# Substitutions in a minibinder against a Mucilaginibacter N-acetyltransferase

The target was a protein N-acetyltransferase of the RimJ/RimL family from Mucilaginibacter.

Target sequence: MLDPLYLETRQLRLNPIDAAELLRYRDLITEVFELFSDAETLHFIPEKKLNHLAEAEQWLKAAILSAHSGRNVIHLITDKSSGRLAGIVDIIPPAVAREHYRLGYYPFFIEFYLKAEYKGKTLMSKLLPKILQALEAQGIPKVAAVVNRRNYAASKLLAKCGFHYREPFDVLQDFYEFTQVA

Starting minibinder sequence: MTVKEQVEKGLEALIIYVDLYTEYQKNQKKKGFKTDEGFLVRLNEGAKEFKKELEKLRDEYGDEEAEEFSIAIEIDKDNNPTYSVSVKLKKKN

Folding the sequences together gives this model.
């Protein structure tokens, strides 16, 4: 069972979607919608697009229930200076990945998304190592990420954080893997 | 923000939380999964008591400014809902 993560860097806070977040429920819905309706943010993941605030509310509810059900755990990335949503991190266990992908091997997967204004500022390169260390501490030494081949910023970030190219994932995407050393 | 305003947000969050887990429990039962038959009773009785706790805070401190206000609504490993609130009032001047 995956324990939710509570982590900080100087600028960002990472936490699951807990009851404290519901105190700003309507604002959070709007911010989730902004994240998943921005064309620049969604360039390599157009299937994540939300078209209406009601869809963002349903997304938020499903994310809370997913963690409760022992499935993937979605974490919010908050800009500490503004208190606003900067992005999300989704940590996906093997059993969930098996339902969606046909692979010969199912590690834990990580997906992350930042709003465009937070890209290119080394923010994720400081947060991702902390995430990996926290996962290793829970007995999760191997973590995978899948990246569109043309998303050079993401692949460079992964390499900087110790991920290695492993193999093609499908016609458009590559499979990267991090394994905790010693 | 005043305690009154924070309590109103907390009461809304409580309603959202209870509705979400009620829908979840009903959906699990529709899918034929074995469910904890007493869960909804515990959820609603706990929510009723927590609502009273929040309302007491509003009645007693409603016009005071809150320096900190937080709630925790969680389902523990034994499938029991838990509810708590923490308030720190803004001091004096």
């Amino acid at each position: 069972m995956l324990d939710p993560l509570y982590l900080e860097t100087r600028q960002l806070r990472l936490n699951p979607i807990d009851a404290a977040e519901l105190l700003r429920y309507r604002d959070l819905i709007t911010e989730v919608f902004e994240l998943f309706s921005d064309a620049e943010t969604l360039h390599f993941i157009p299937e994540k697009k939300l078209n209406h605030l009601a869809e963002a509310e349903q997304w938020l509810k499903a994310a809370i229930l997913s963690a409760h059900s022992g499935r993937n755990v979605i974490h919010l990335i908050t800009d500490k200076s503004s208190g606003r949503l900067a992005g999300i991190v989704d940590i996906i266990p093997p059993a969930v990945a098996r339902e969606h992908y046909r692979l010969g091997y199912y590690p834990f997967f990580i997906e992350f998304y930042l709003k465009a204004e937070y890209k290119g500022k080394t923010l994720m390169s400081k947060l991702l190592p902390k995430i990996l260390q926290a996962l290793e501490a829970q007995g999760i030494p191997k973590v995978a990420a899948v990246v569109n081949r043309r998303n050079y910023a993401a692949s460079k970030l992964l390499a900087k954080c110790g991920f290695h190219y492993r193999e093609p994932f499908d016609v458009l995407q590559d499979f990267y893997e991090f394994t905790q050393v010693a | 923000m005043t305690v009154k305003e924070q309590v109103e947000k907390g009461l809304e969050a409580l309603i959202i939380y209870v509705d979400l887990y009620t829908e979840y429990q009903k959906n699990q039962k529709k899918k034929g999964f074995k469910t904890d038959e007493g869960f909804l009773v515990r959820l609603n009785e706990g929510a009723k008591e927590f609502k009273k706790e929040l309302e007491k805070l509003r009645d007693e401190y409603g016009d005071e400014e809150a320096e900190e206000f937080s709630i925790a609504i969680e389902i523990d490993k034994d499938n029991n809902p838990t509810y708590s609130v923490s308030v720190k009032l803004k001091k004096k001047n």

All structures and changes in binding described here were predicted by a computational model, and none was measured.

## Round 1: I75V

The substitution I75V, in the binder's first strand, was predicted to be harmful relative to the starting design, which served as the first template. Isoleucine had rested against H68 of the target, whereas the valine variant could not be placed on the target reliably. Valine keeps the branched shape of isoleucine but is one carbon shorter, so it may have lacked the reach to cover the histidine ring. The template kept I75.

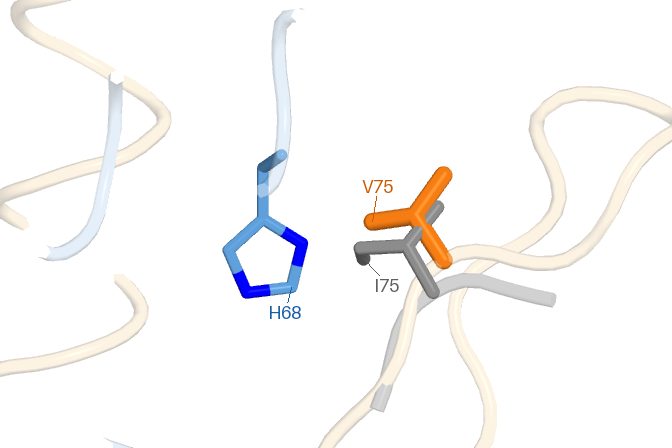
Close-up of I75V beside target H68, with the old side chain in gray, the new one in orange and the target in blue. These views use one predicted model apiece and draw its polar contacts as dashes; some don't hold up in repeat predictions, and the text doesn't count them.

## Round 2: S70Y

Replacing S70 of the first strand with tyrosine was expected to hurt binding. The serine had only grazed target L23, and with tyrosine the model found no dependable arrangement of the complex. One possible reading is that the large ring crowded the area where the neighbouring binder residues F69 and I71 already met L23. The substitution was discarded.

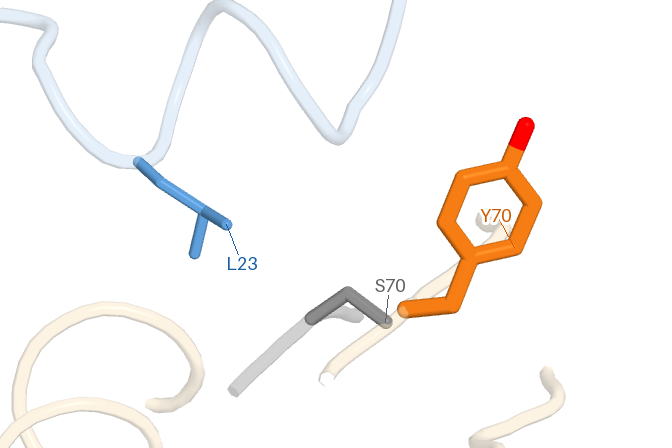
Close-up of S70Y with target L23.

## Round 3: I73W

Further along the same strand, I73W was predicted to be tolerated, leaving the design about level with the template. Isoleucine had lain against target A19; tryptophan kept that contact and also reached target L22. At the same time, binder F69 lost its packing against target L23. The gain and the loss may have cancelled, which shows why a larger side chain has to be judged together with its neighbours. The template was unchanged.

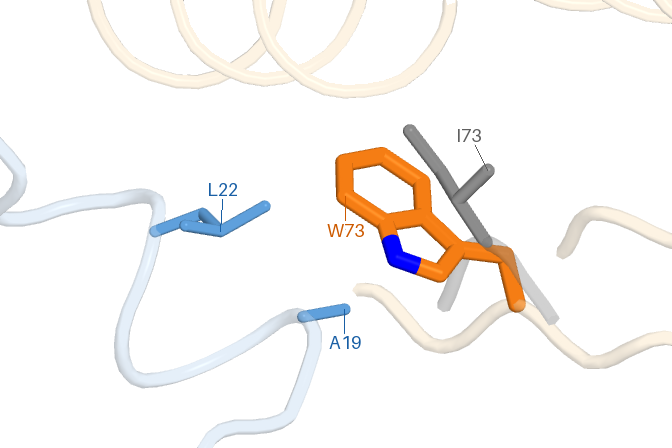
Close-up of I73W with target A19 and L22.

## Round 4: I16L

In the binder's first helix, I16L was predicted to be damaging. I16 had packed against the aromatic side chain of target Y25, but the position of the leucine variant on the target was uncertain. The two residues are isomers of similar hydrophobicity and differ in where the side chain branches. This suggested that the fit against Y25 depended on shape as well as nonpolar character, and isoleucine was retained.

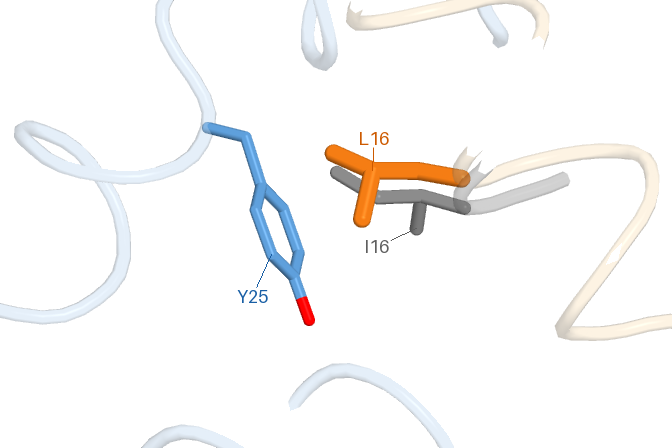
Close-up of I16L with target Y25.

## Round 5: Y21M

The substitution Y21M, also in the first helix, was predicted to be highly advantageous. Tyrosine had contacted target L65 and H68. In this round's model, methionine packed against H68 alone, while binder Y17, one helical turn away, gained a contact with target L22.

Methionine is slimmer and more flexible than tyrosine, and it has no hydroxyl group to accommodate. It may have allowed the helix to settle more comfortably on the target, bringing Y17 into play, although the contribution of that new contact was not tested separately. The Y21M design became the template.

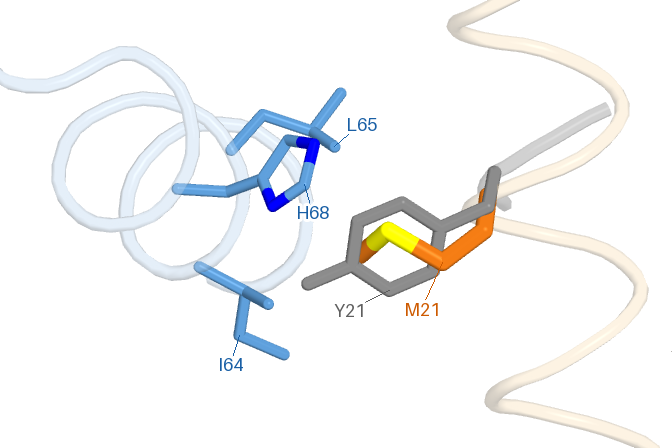
Close-up of Y21M with target I64, L65 and H68.

## Round 6: A13L

On the new template, A13L was expected to hurt binding severely. The alanine, in the first helix, had sat against target L22 and L23, and the leucine variant gave no trustworthy binding geometry. A nonpolar patch can seem to invite a larger nonpolar residue, but an alanine that already touches it leaves little room to fill. Leucine probably held the two surfaces apart, and the template kept A13.

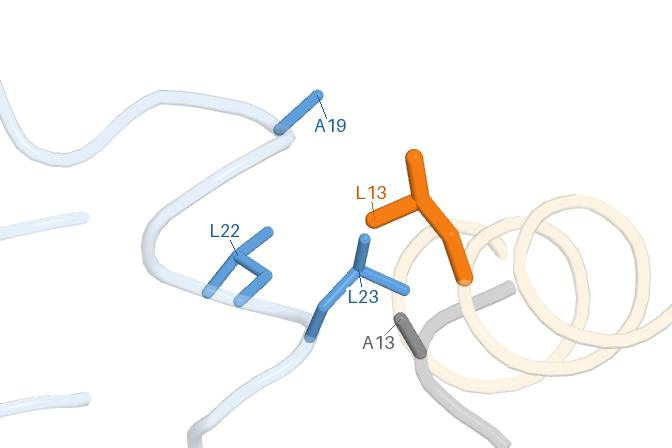
Close-up of A13L with target A19, L22 and L23.

## Round 7: Y61K

Changing binder Y61 to lysine, in the second helix, was predicted to be harmless but brought no clear benefit. Neither residue made a persistent contact with the target. Exchanging an aromatic ring for a flexible, charged side chain is a large chemical change, and it presumably mattered little because it lay outside the interface. It was not carried forward.

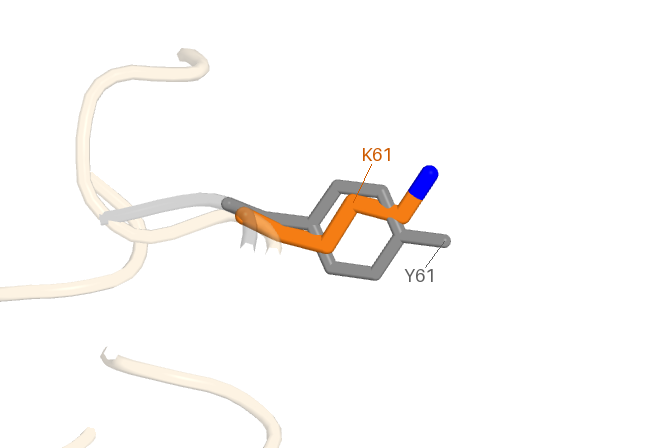
Close-up of Y61K, with no target residue near enough to be drawn.

## Round 8: I75S

The first-strand substitution I75S was predicted to be very harmful. In this template I75 only brushed target H68, and serine did the same, so the contacts did not explain the loss. Together with the valine result, it suggested that the full nonpolar bulk of isoleucine mattered here, perhaps by supporting the binder's own fold near H68. Serine is small, polar and less inclined to form a strand. I75 again stayed in place.

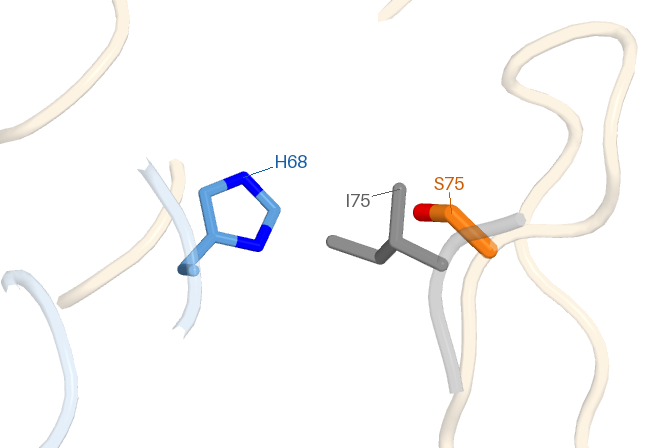
Close-up of I75S with target H68.

## Round 9: T82S

In the binder's second strand, T82S was predicted to be helpful. Neither threonine nor serine was in stable contact with the target, so no direct interaction accounted for the gain. The substitution removed a methyl group while keeping the hydroxyl, and it might have altered how the strand sat within the binder, but this remained conjecture. The design carrying both Y21M and T82S became the template.

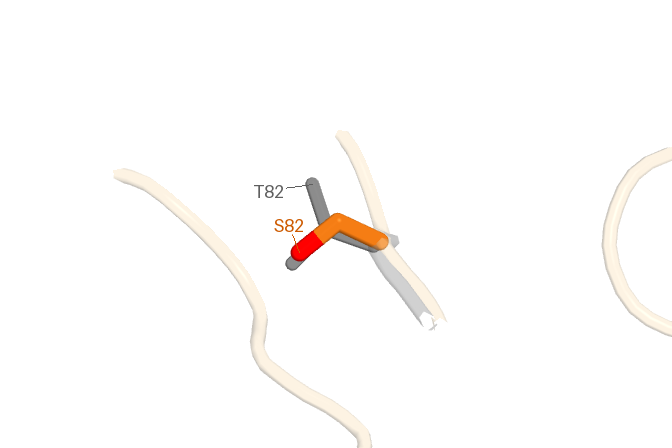
Close-up of T82S, with no target residue close enough to appear.

## Round 10: K9F

Placing phenylalanine at position 9 of the first helix, K9F, was predicted to be strongly damaging. Lysine had made only glancing contact with target L23, and phenylalanine did no more. The design therefore gave up a charged, well-solvated side chain without gaining any real packing for the ring. The lost charge or the exposed nonpolar surface may have been responsible, though the contacts alone did not reveal a cause. The template kept K9.

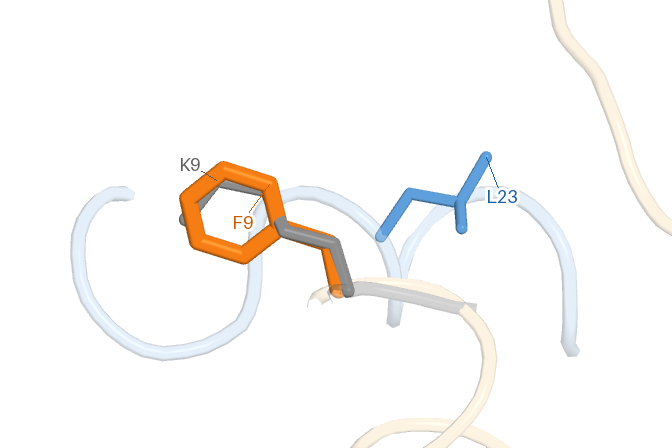
Close-up of K9F with target L23.

## Round 11: I16M

The substitution I16M was expected to hurt a great deal. Methionine still lay against target Y25, as isoleucine had, so the penalty did not come from losing that partner. As with leucine, the likely difference was shape: a long, flexible chain may have been a poor replacement for the compact, branched surface of isoleucine. The residue predicted to help at position 21 thus did not suit another site on the same helix, and it was rejected here.

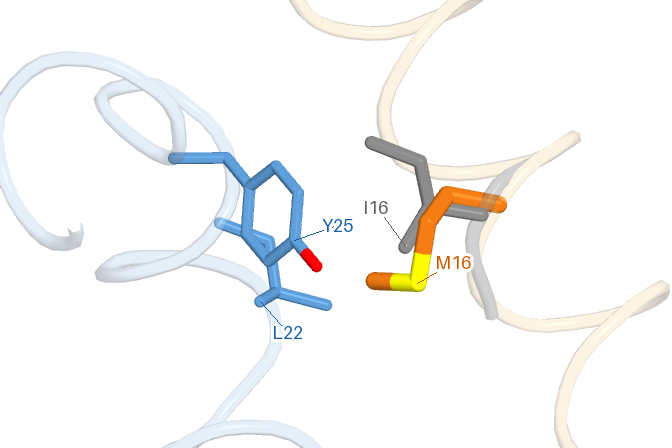
Close-up of I16M with target L22 and Y25.

## Round 12: Y24H

Later in the first helix, Y24H was predicted to be tolerated, with no clear change from the template. Tyrosine had packed against target L65, H68 and S69. Histidine kept the L65 contact, no longer packed against H68, and formed a hydrogen bond to S69. The polar interaction plausibly compensated for the smaller ring's reduced coverage. With nothing gained, the template retained Y24.

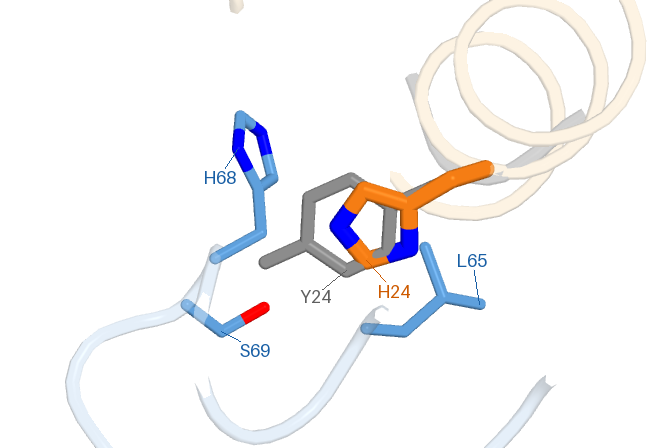
Close-up of Y24H with target L65, H68 and S69.

## Round 13: I16V

Shortening binder I16 to valine was predicted to be harmful. Both residues packed against target Y25, and both branch at the first side-chain carbon, but valine has one carbon fewer and may have filled the space less completely. Leucine, methionine and valine had now each fallen short of their templates, which suggested that this site needed both the branching and the length of isoleucine. The substitution was set aside.

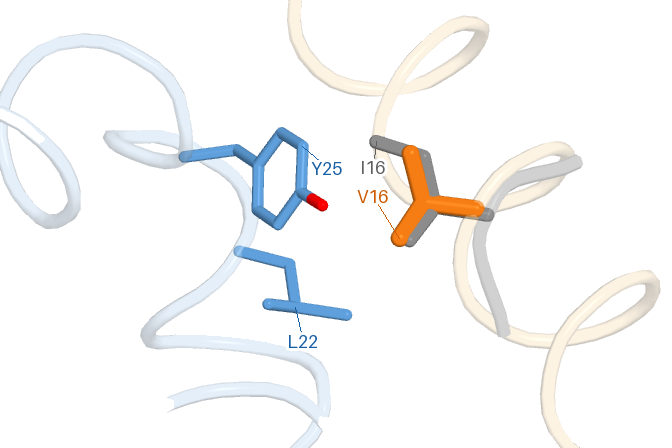
Close-up of I16V with target L22 and Y25.

## Round 14: K9I

The first-helix substitution K9I was predicted to be severely damaging. Isoleucine packed against target L23, which lysine had only skimmed, so the contacts by themselves would have suggested an improvement. Since phenylalanine had also fared badly, the simplest inference was that lysine supplied something neither nonpolar residue could, such as its charge or its compatibility with water at the edge of the interface. The template was left as it was.

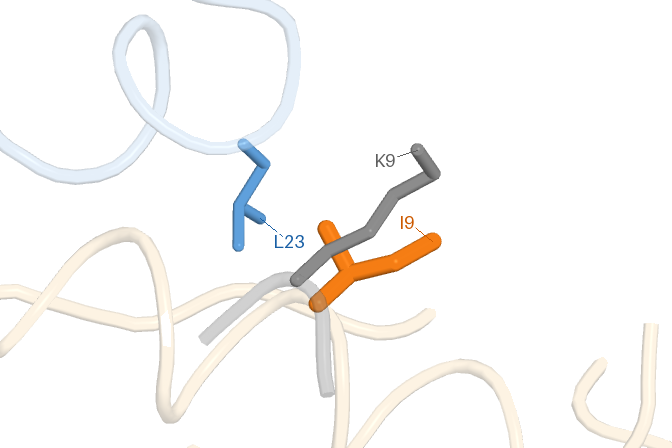
Close-up of K9I with target L23.

## Round 15: L20Q

Exchanging L20 of the first helix for glutamine was expected to hurt binding greatly. Leucine had nestled among target K61, I64 and L65, whereas the glutamine variant had no convincing placement on the target. The side chains of I64 and L65, together with the aliphatic stem of K61, offered a largely nonpolar surface. Burying an amide there would probably cost hydrogen bonds to water without replacing them. L20 was retained.

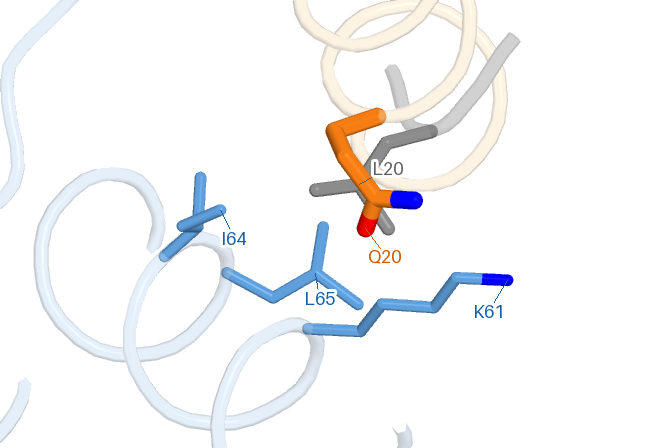
Close-up of L20Q with target K61, I64 and L65.

## The final design: Y21M and T82S

The best design overall was the template established in round 9, which carried Y21M and T82S. It was predicted to bind far better than the starting design, and its interface was modelled with confidence.

Final minibinder sequence: MTVKEQVEKGLEALIIYVDLMTEYQKNQKKKGFKTDEGFLVRLNEGAKEFKKELEKLRDEYGDEEAEEFSIAIEIDKDNNPSYSVSVKLKKKN

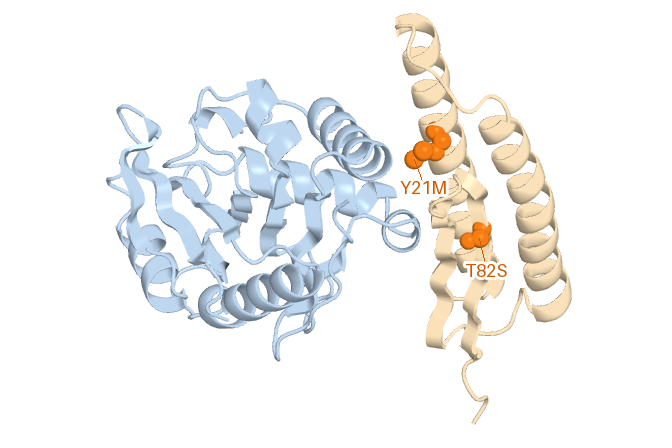
The whole final complex, with the target in pale blue, the binder in pale orange and the substituted side chains M21 and S82 as orange spheres.

## What the predictions favored for this target

The predictions favored a mostly nonpolar, closely fitted surface laid across the target's helices, with the binder's first helix carrying much of the interface. At one end of this surface, binder E12 formed a salt bridge with target R26, binder A13 and Y17 met target L22, and binder I16 lay against target Y25. At the other, binder L20 covered target K61, I64 and L65. Binder M21 contacted both L65 and H68 in the final model, and binder Y24 spanned target L65, H68 and S69. The first strand completed the site, placing F69 against target L23, I71 against target A19 and L23, I73 against A19, and I75 against H68.

Among the side chains tried on the binder, the predictions preferred a small residue at position 13, isoleucine specifically at 16, nonpolar leucine at 20, flexible methionine over tyrosine at 21, and the full bulk of isoleucine at 75. Position 24 accepted either tyrosine or histidine, and position 73 had room for tryptophan, although neither exchange was expected to help. Lysine at 9 and serine at 82 were favored for reasons the contacts did not show. E12, Y17, F69 and I71 were never varied, so their roles rested on the modelled contacts alone.

The changes to avoid, according to the predictions, were added bulk at positions 13 and 70, a polar amide at 20, smaller residues at 75, nonpolar replacements for K9, and even seemingly conservative substitutions of I16.